Side-chain edits in a minibinder against fission yeast pmp20

The target was peroxisomal membrane associated protein 20 (pmp20) from Schizosaccharomyces pombe.

Target sequence: MVAVGSTLPKVTLWENKPEEVVEFPSQGKFIIVGVPGAFTPPCSSQVPGYIANEKQFAAKGISGIYVVAVNDVFVTKAWKKSFDGGEQSGVHFVADWNGEFTKAFDAGFDASGLLGPLRSKRYAAVVENGKVVKVFIENEVTDVDISSADKVLSSL

Starting binder sequence: MEIFIEVEITDPKDGEVLVYNFHVDSPERLEEVLKVEMQRIKKHGVDKITVIVRADDPEKARELAELIVRIFKELGFTNIRVEIRGNEIVVLAELGSDPEELIRKAEELVRKAE

The two are predicted to dock like this:
Amino acid sequence: MVAVGSTLPKVTLWENKPEEVVEFPSQGKFIIVGVPGAFTPPCSSQVPGYIANEKQFAAKGISGIYVVAVNDVFVTKAWKKSFDGGEQSGVHFVADWNGEFTKAFDAGFDASGLLGPLRSKRYAAVVENGKVVKVFIENEVTDVDISSADKVLSSL
Amino acid sequence: MEIFIEVEITDPKDGEVLVYNFHVDSPERLEEVLKVEMQRIKKHGVDKITVIVRADDPEKARELAELIVRIFKELGFTNIRVEIRGNEIVVLAELGSDPEELIRKAEELVRKAE
Repeated sequence: MVAVGSTLPKVTLWENKPEEVVEFPSQGKFIIVGVPGAFTPPCSSQVPGYIANEKQFAAKGISGIYVVAVNDVFVTKAWKKSFDGGEQSGVHFVADWNGEFTKAFDAGFDASGLLGPLRSKRYAAVVENGKVVKVFIENEVTDVDISSADKVLSSL
Repeated sequence: MEIFIEVEITDPKDGEVLVYNFHVDSPERLEEVLKVEMQRIKKHGVDKITVIVRADDPEKARELAELIVRIFKELGFTNIRVEIRGNEIVVLAELGSDPEELIRKAEELVRKAE
């Protein structure tokens, strides 16, 4: 389970295309949203709120929103495009294709019955100056409640 | 039944307030979460903790308060203060001395006297 007070794993992540590496800011405040899988109904119901509230998050000092899924970059890119306003959105759709970030962040679960051997639990984490300062962890991976954009935004 | 848990921890290294948010749907799940998470927090050296629990029913909040107090005592927390404000429970607690730690301290004092 994701722990407050921890620093981020130094593990490579990708977005947009296979050669494009994600660099998390070392300073400032941003949000990581961990999801079990791109295109799945609960994950696809959660993400529009983050896209729609980009300006509201920015007004609260959030410099970026990073949706992390254990999928390859072709899947996460296509997923971003599938949302209204997704292609124009500043929300990062991040590929953790080998699951190493998710495992190192202690956020993995075994999804062998449906999605694959390792997937991400559903969580939101607020990171400030490289440290996890706030975490929202769902009771079940299929729940979209305390990790929804509205709930995270209202806490800021 | 919906139970929302907010755990506030002061990081001993720099005094920063860290916040842990949890949603559970039963007292049994609450107990599981609190035992696991509070034990992890203890091991990281945090000695003061504030837990805010929100239930969807004020009568249930009293029952949960009794459960939370029992769990915290089992985990070694002391100076437990509980305030119930309708459906909200605020528990403030300090971590007590670990029996193994007390034994280690006693052994160290004996060595110093030698």

All structures and outcomes described here came from computation, and none was measured in an experiment.

The first design made the edit His23Val in the starting binder and was strongly disfavored by the calculation. His23, on the binder's second strand, had hydrogen-bonded to target Asp145 and rested against both that residue and Ile146. With valine, the binder could no longer be placed reliably on the target. A short, branched side chain probably could not supply the reach and polarity of the histidine ring. The starting binder remained the parent sequence, the one on which further edits were made.

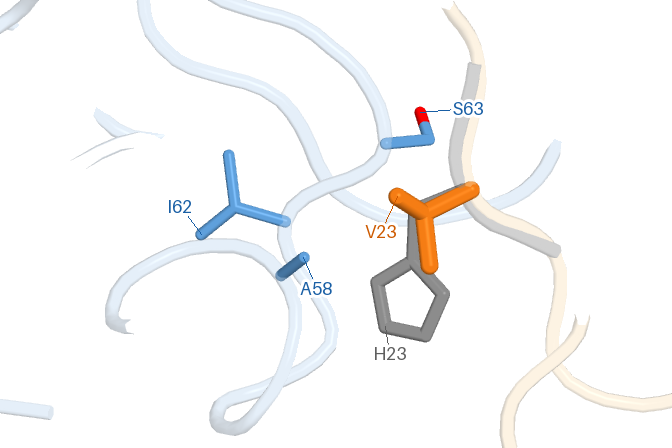
His23Val, with the old binder laid onto the new pose, showing the old side chain in gray, the new one in orange, and target Ala58, Ile62 and Ser63 in blue. These views use one predicted model apiece and draw its polar contacts as dashes; only those that persist from model to model count as bonds in the text.

Phe4Trp, on the binder's first strand, was predicted to be tolerated, with no real change. Phenylalanine had lain against target Ile146, whereas tryptophan gave up that contact and hydrogen-bonded to target Asp145. Elsewhere, binder His23 gained backbone hydrogen bonds to target Ile137 and Asn139, but binder Glu37 left target Met1 and binder Arg40 lost its salt bridge to target Asp106. The gains and losses may have cancelled, and the edit was not kept.

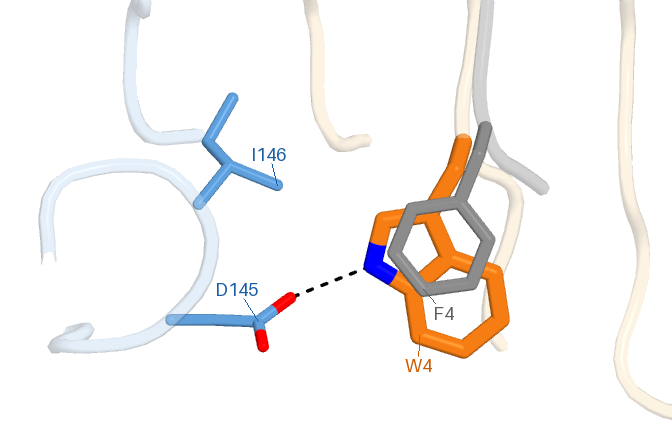
Phe4Trp beside target Asp145 and Ile146.

Phe4Tyr came out ahead in the prediction. Tyrosine preserved the contact with target Ile146 while also touching and hydrogen-bonding to target Asp145, although binder His23 lost its own hydrogen bond to that aspartate. A ring tipped with a hydroxyl seems well suited to a spot where a hydrophobic side chain adjoins a carboxylate, since it can serve both. This design became the parent sequence.

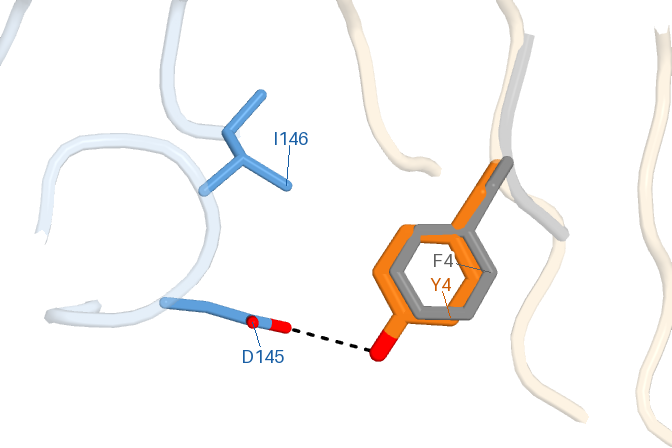
Phe4Tyr beside target Asp145 and Ile146.

Tyr20Val on the second strand, combined with Val33Phe on the first helix, gave a large predicted loss. Binder Tyr20 had covered target Ala3, Val4 and Val135 and hydrogen-bonded to the backbone of Val4, while binder Val33 had made no consistent target contact. The edited binder had no dependable modelled position. Removing the tyrosine may have stripped away an anchor, or the bulky phenylalanine may have disturbed the binder's own packing, but the two effects could not be separated. Both edits were dropped.

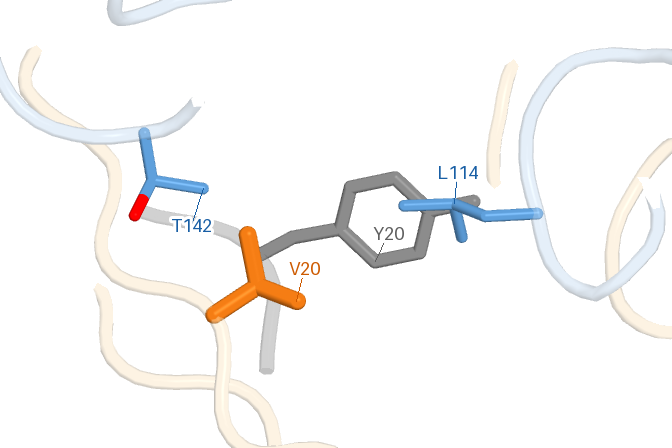
Tyr20Val, with the old binder superimposed on the new pose and target Leu114 and Thr142 drawn.

The next design paired Leu18Phe with Val33Met and came out behind in the prediction. On the second strand, phenylalanine retained the leucine's contacts with target Val4 and Val133 and added Gly5, while the methionine found no lasting partner on the target. Binder His23 recovered its hydrogen bond to target Asp145, but binder Asp11 and Asp14 both lost their salt bridges to target Lys131. The larger ring may have displaced this end of the binder, though the methionine could also have contributed. The parent sequence stayed as it was.

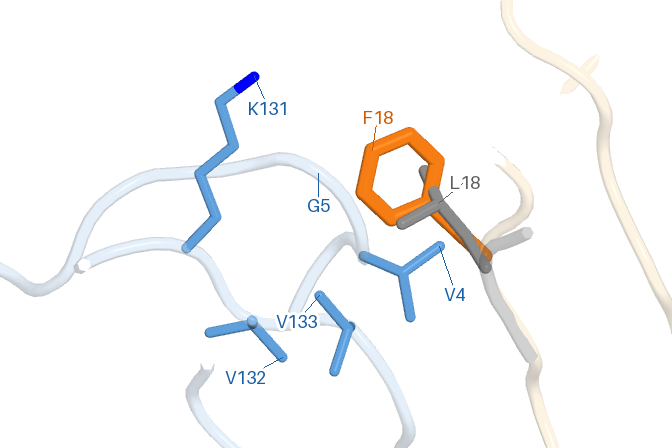
Leu18Phe among target Val4, Gly5, Lys131, Val132 and Val133.

Glu2Arg together with Val33Leu was predicted to improve binding. Glu2, in a loop at the binder's N-terminus, had made no stable contact, but arginine formed salt bridges with target Asp143 and Asp145. Binder His23 also gained hydrogen bonds to target Glu138 and the backbone of Asn139, while binder Arg40 lost one to the backbone of target Met1. Reversing a negative charge beside an acidic patch is a plausible explanation. However, binder Leu33, though it did not steadily touch the target, might have helped through the fold, and neither edit was tested alone. Both entered the parent sequence.

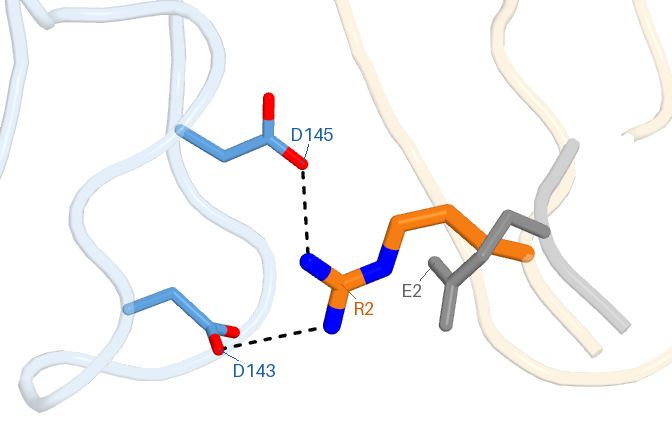
Glu2Arg with target Asp143 and Asp145.

Glu37Ala, on the first helix, was predicted to be severely damaging. The glutamate had leaned on target Met1, and with alanine the calculation found no trustworthy arrangement of the complex. Losing most of the side chain may have changed how the helix sat, but the contacts alone did not explain so large an effect. The edit was discarded.

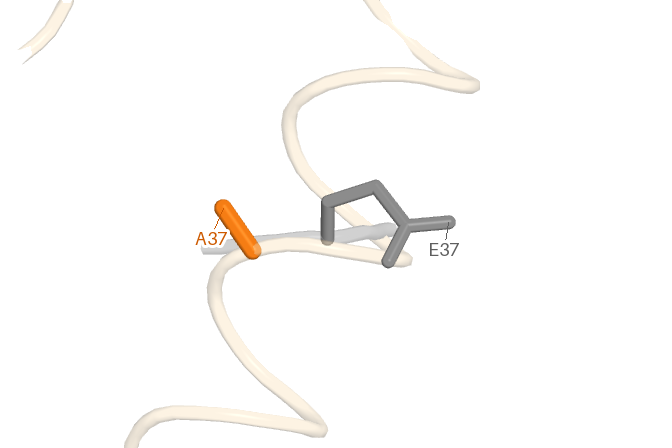
Glu37Ala, with the old binder laid onto the new pose and no target residue near enough to be drawn.

Tyr4His was disfavored by the calculation. Histidine still hydrogen-bonded to target Asp145 and touched Ile146, but no longer packed against the aspartate. Binder Arg2 lost its salt bridges to target Asp143 and Asp145, and new contacts elsewhere, including a salt bridge from binder Arg29 to target Glu140, apparently did not compensate. The tyrosine's value therefore seemed to lie in its fit among its neighbors as well as in its hydrogen bond, and it was retained.

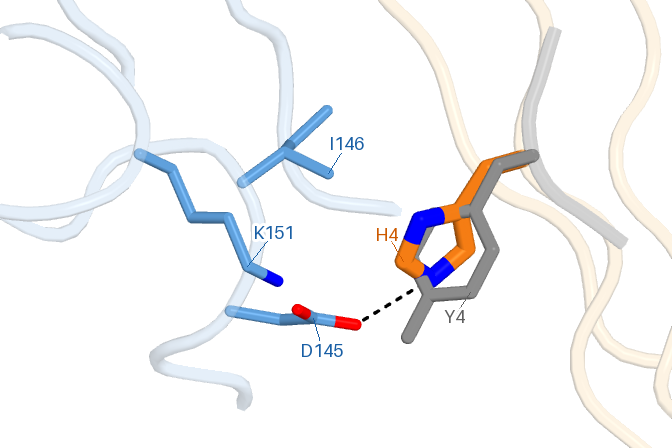
Tyr4His near target Asp145, Ile146 and Lys151.

Glu37Phe came out about level with the parent sequence in the prediction. Unlike glutamate, phenylalanine made no persistent contact with target Met1 or any other target residue. This suggested that neither the Met1 contact nor the negative charge was essential, and that alanine had fared badly for another reason, perhaps its small size. The edit was not carried forward.

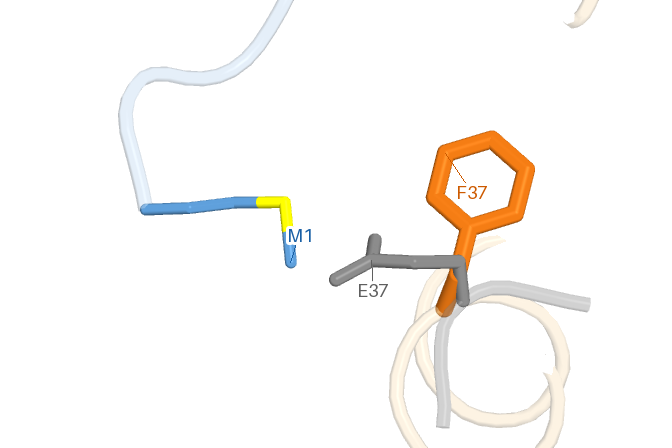
Glu37Phe shown with target Met1.

Glu37Leu brought a slight predicted gain. Leucine only grazed target Met1, where glutamate had packed against it, so added contact did not account for the result. Leucine favors helices and may have supported this part of the binder while preserving enough bulk. It was taken into the parent sequence.

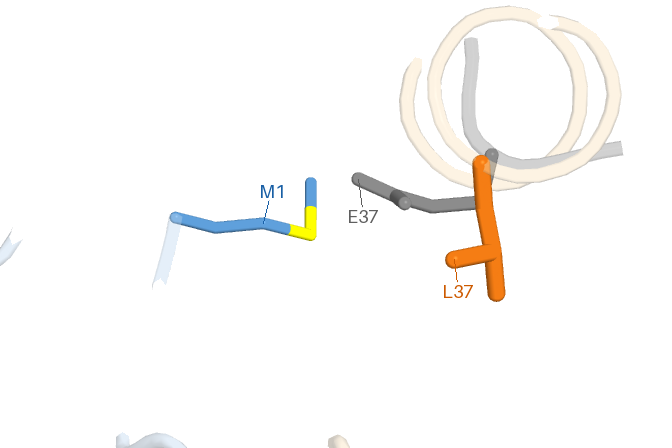
Glu37Leu shown with target Met1.

Val36Gln, at the neighboring helix position, was predicted to be advantageous. Valine and glutamine each made only glancing contact with target Met1, so the contacts offered no explanation. Glutamine generally suits a helix better than beta-branched valine does, which makes an effect within the binder one possibility. This design became the parent sequence.

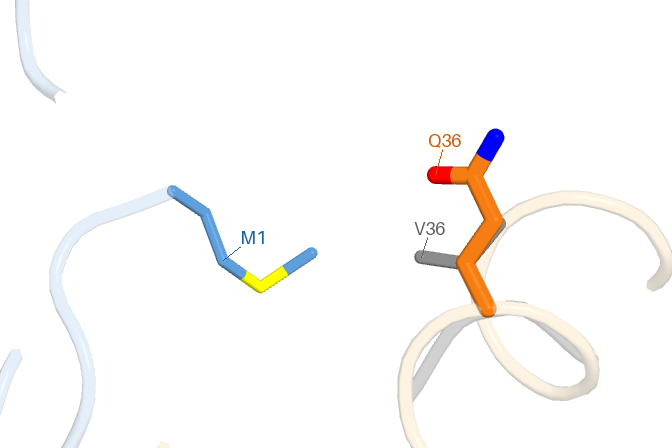
Val36Gln alongside target Met1.

Phe22Leu, on the second strand, was essentially neutral in the calculation. Phenylalanine had contacted both target Met1 and Ile137. Leucine held on to Ile137, and binder Tyr20 picked up the contact with Met1. Binder His23 lost its hydrogen bond to target Asn139 and binder Arg40 its salt bridge to target Asp106, but a close approach of like charges between binder Asp25 and target Glu140 also disappeared. A smaller hydrophobic residue thus appeared adequate without offering an advantage, and Phe22 stayed.

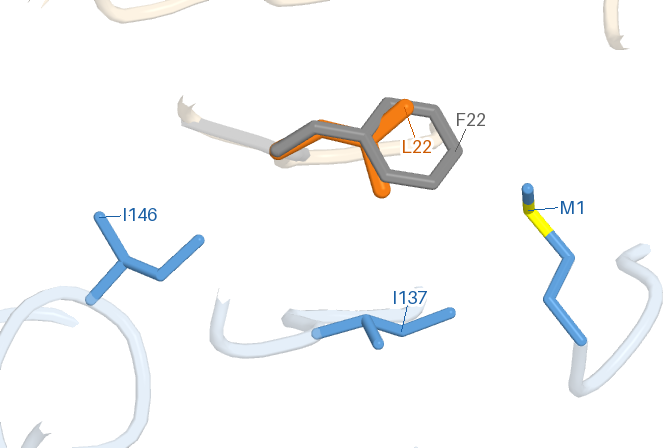
Phe22Leu with target Met1, Ile137 and Ile146.

Glu16His, on the same strand, came out far behind in the prediction. The glutamate had formed a salt bridge with target Lys131 while lying close to the similarly charged target Glu128. With histidine, no convincing placement of the binder emerged. Histidine is mostly uncharged at neutral pH, so the attraction to the lysine probably mattered more than any relief from repulsion. The parent sequence kept Glu16.

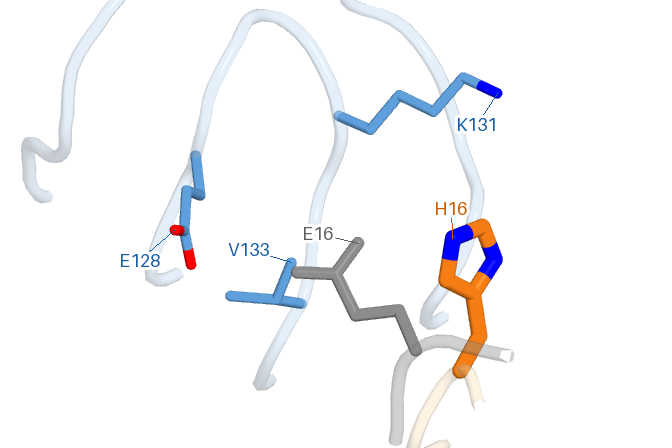
Glu16His with target Glu128, Lys131 and Val133.

Asn21Met on the second strand and Arg40Leu on the first helix together produced a slight predicted loss. Methionine maintained the backbone pairing with target Val135 and Ile137 and the contact with Phe136, and also reached target Lys134 and Ile146, but it lacked the asparagine's side-chain hydrogen bond to the Val135 backbone. Leucine exchanged the arginine's salt bridge to target Asp106 for contact with target Met1, and binder Arg2 lost its bridge to target Asp143. The extra hydrophobic contact seemingly did not quite repay the lost polar interactions, though neither edit could be singled out. Neither was kept.

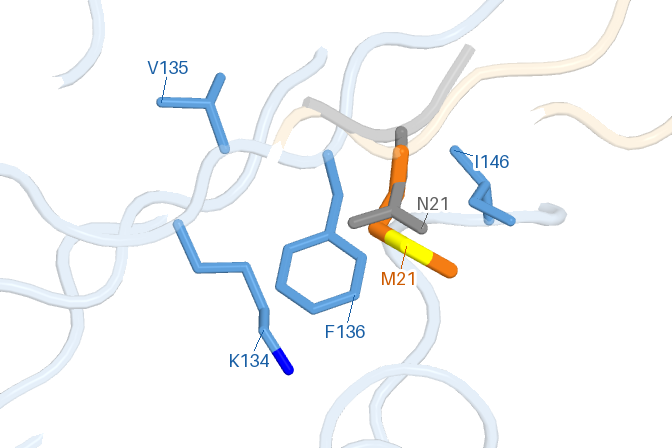
Asn21Met among target Lys134, Val135, Phe136 and Ile146.

The best design overall was the parent sequence reached with Val36Gln. It carried Glu2Arg, Phe4Tyr, Val33Leu, Val36Gln and Glu37Leu, came out far ahead of the starting binder in the prediction, and had a confidently modelled interface.

Final binder sequence: MRIYIEVEITDPKDGEVLVYNFHVDSPERLEELLKQLMQRIKKHGVDKITVIVRADDPEKARELAELIVRIFKELGFTNIRVEIRGNEIVVLAELGSDPEELIRKAEELVRKAE

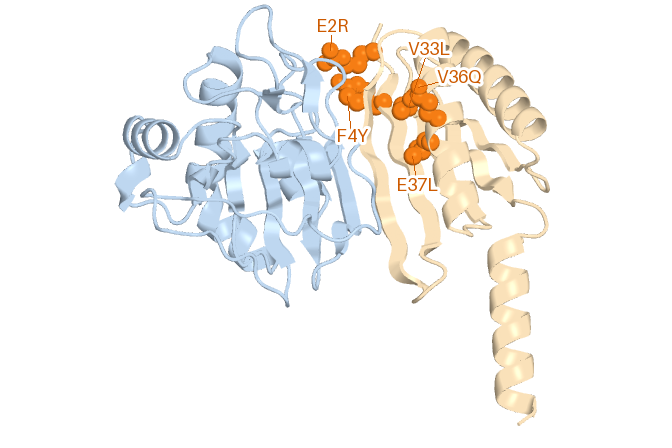
The whole final complex, with the target in pale blue, the binder in pale orange and the side chains that differ from the start as orange spheres.

Against this target, the predictions favored a binder whose second strand paired with the target's strand from Val133 to Ile137, through the backbones of binder Val19 and Asn21. Around that pairing, binder Leu18, Tyr20 and Phe22 covered a hydrophobic surface that included target Met1, Val4, Val133, Val135 and Ile137, with leucine also tolerated at position 22. Complementary charge was favored on either side. Binder Asp11, Asp14 and Glu16 gathered around target Lys131, while binder Arg2 and Tyr4 met the patch formed by target Asp143, Asp145 and Ile146. Tyrosine was the best of the rings tried at position 4, histidine was much preferred to valine at position 23, and binder Arg40 paired with target Asp106. On the binder's helix, the calculation preferred glutamine at position 36 and, slightly, leucine at 37, although both had little contact with the target.

The predictions argued most strongly against histidine in place of binder Glu16, valine at position 23 and alanine at position 37. They also disfavored shrinking Tyr20 or enlarging Leu18, each tested only alongside a larger residue at position 33, and mildly disfavored making Asn21 and Arg40 hydrophobic together.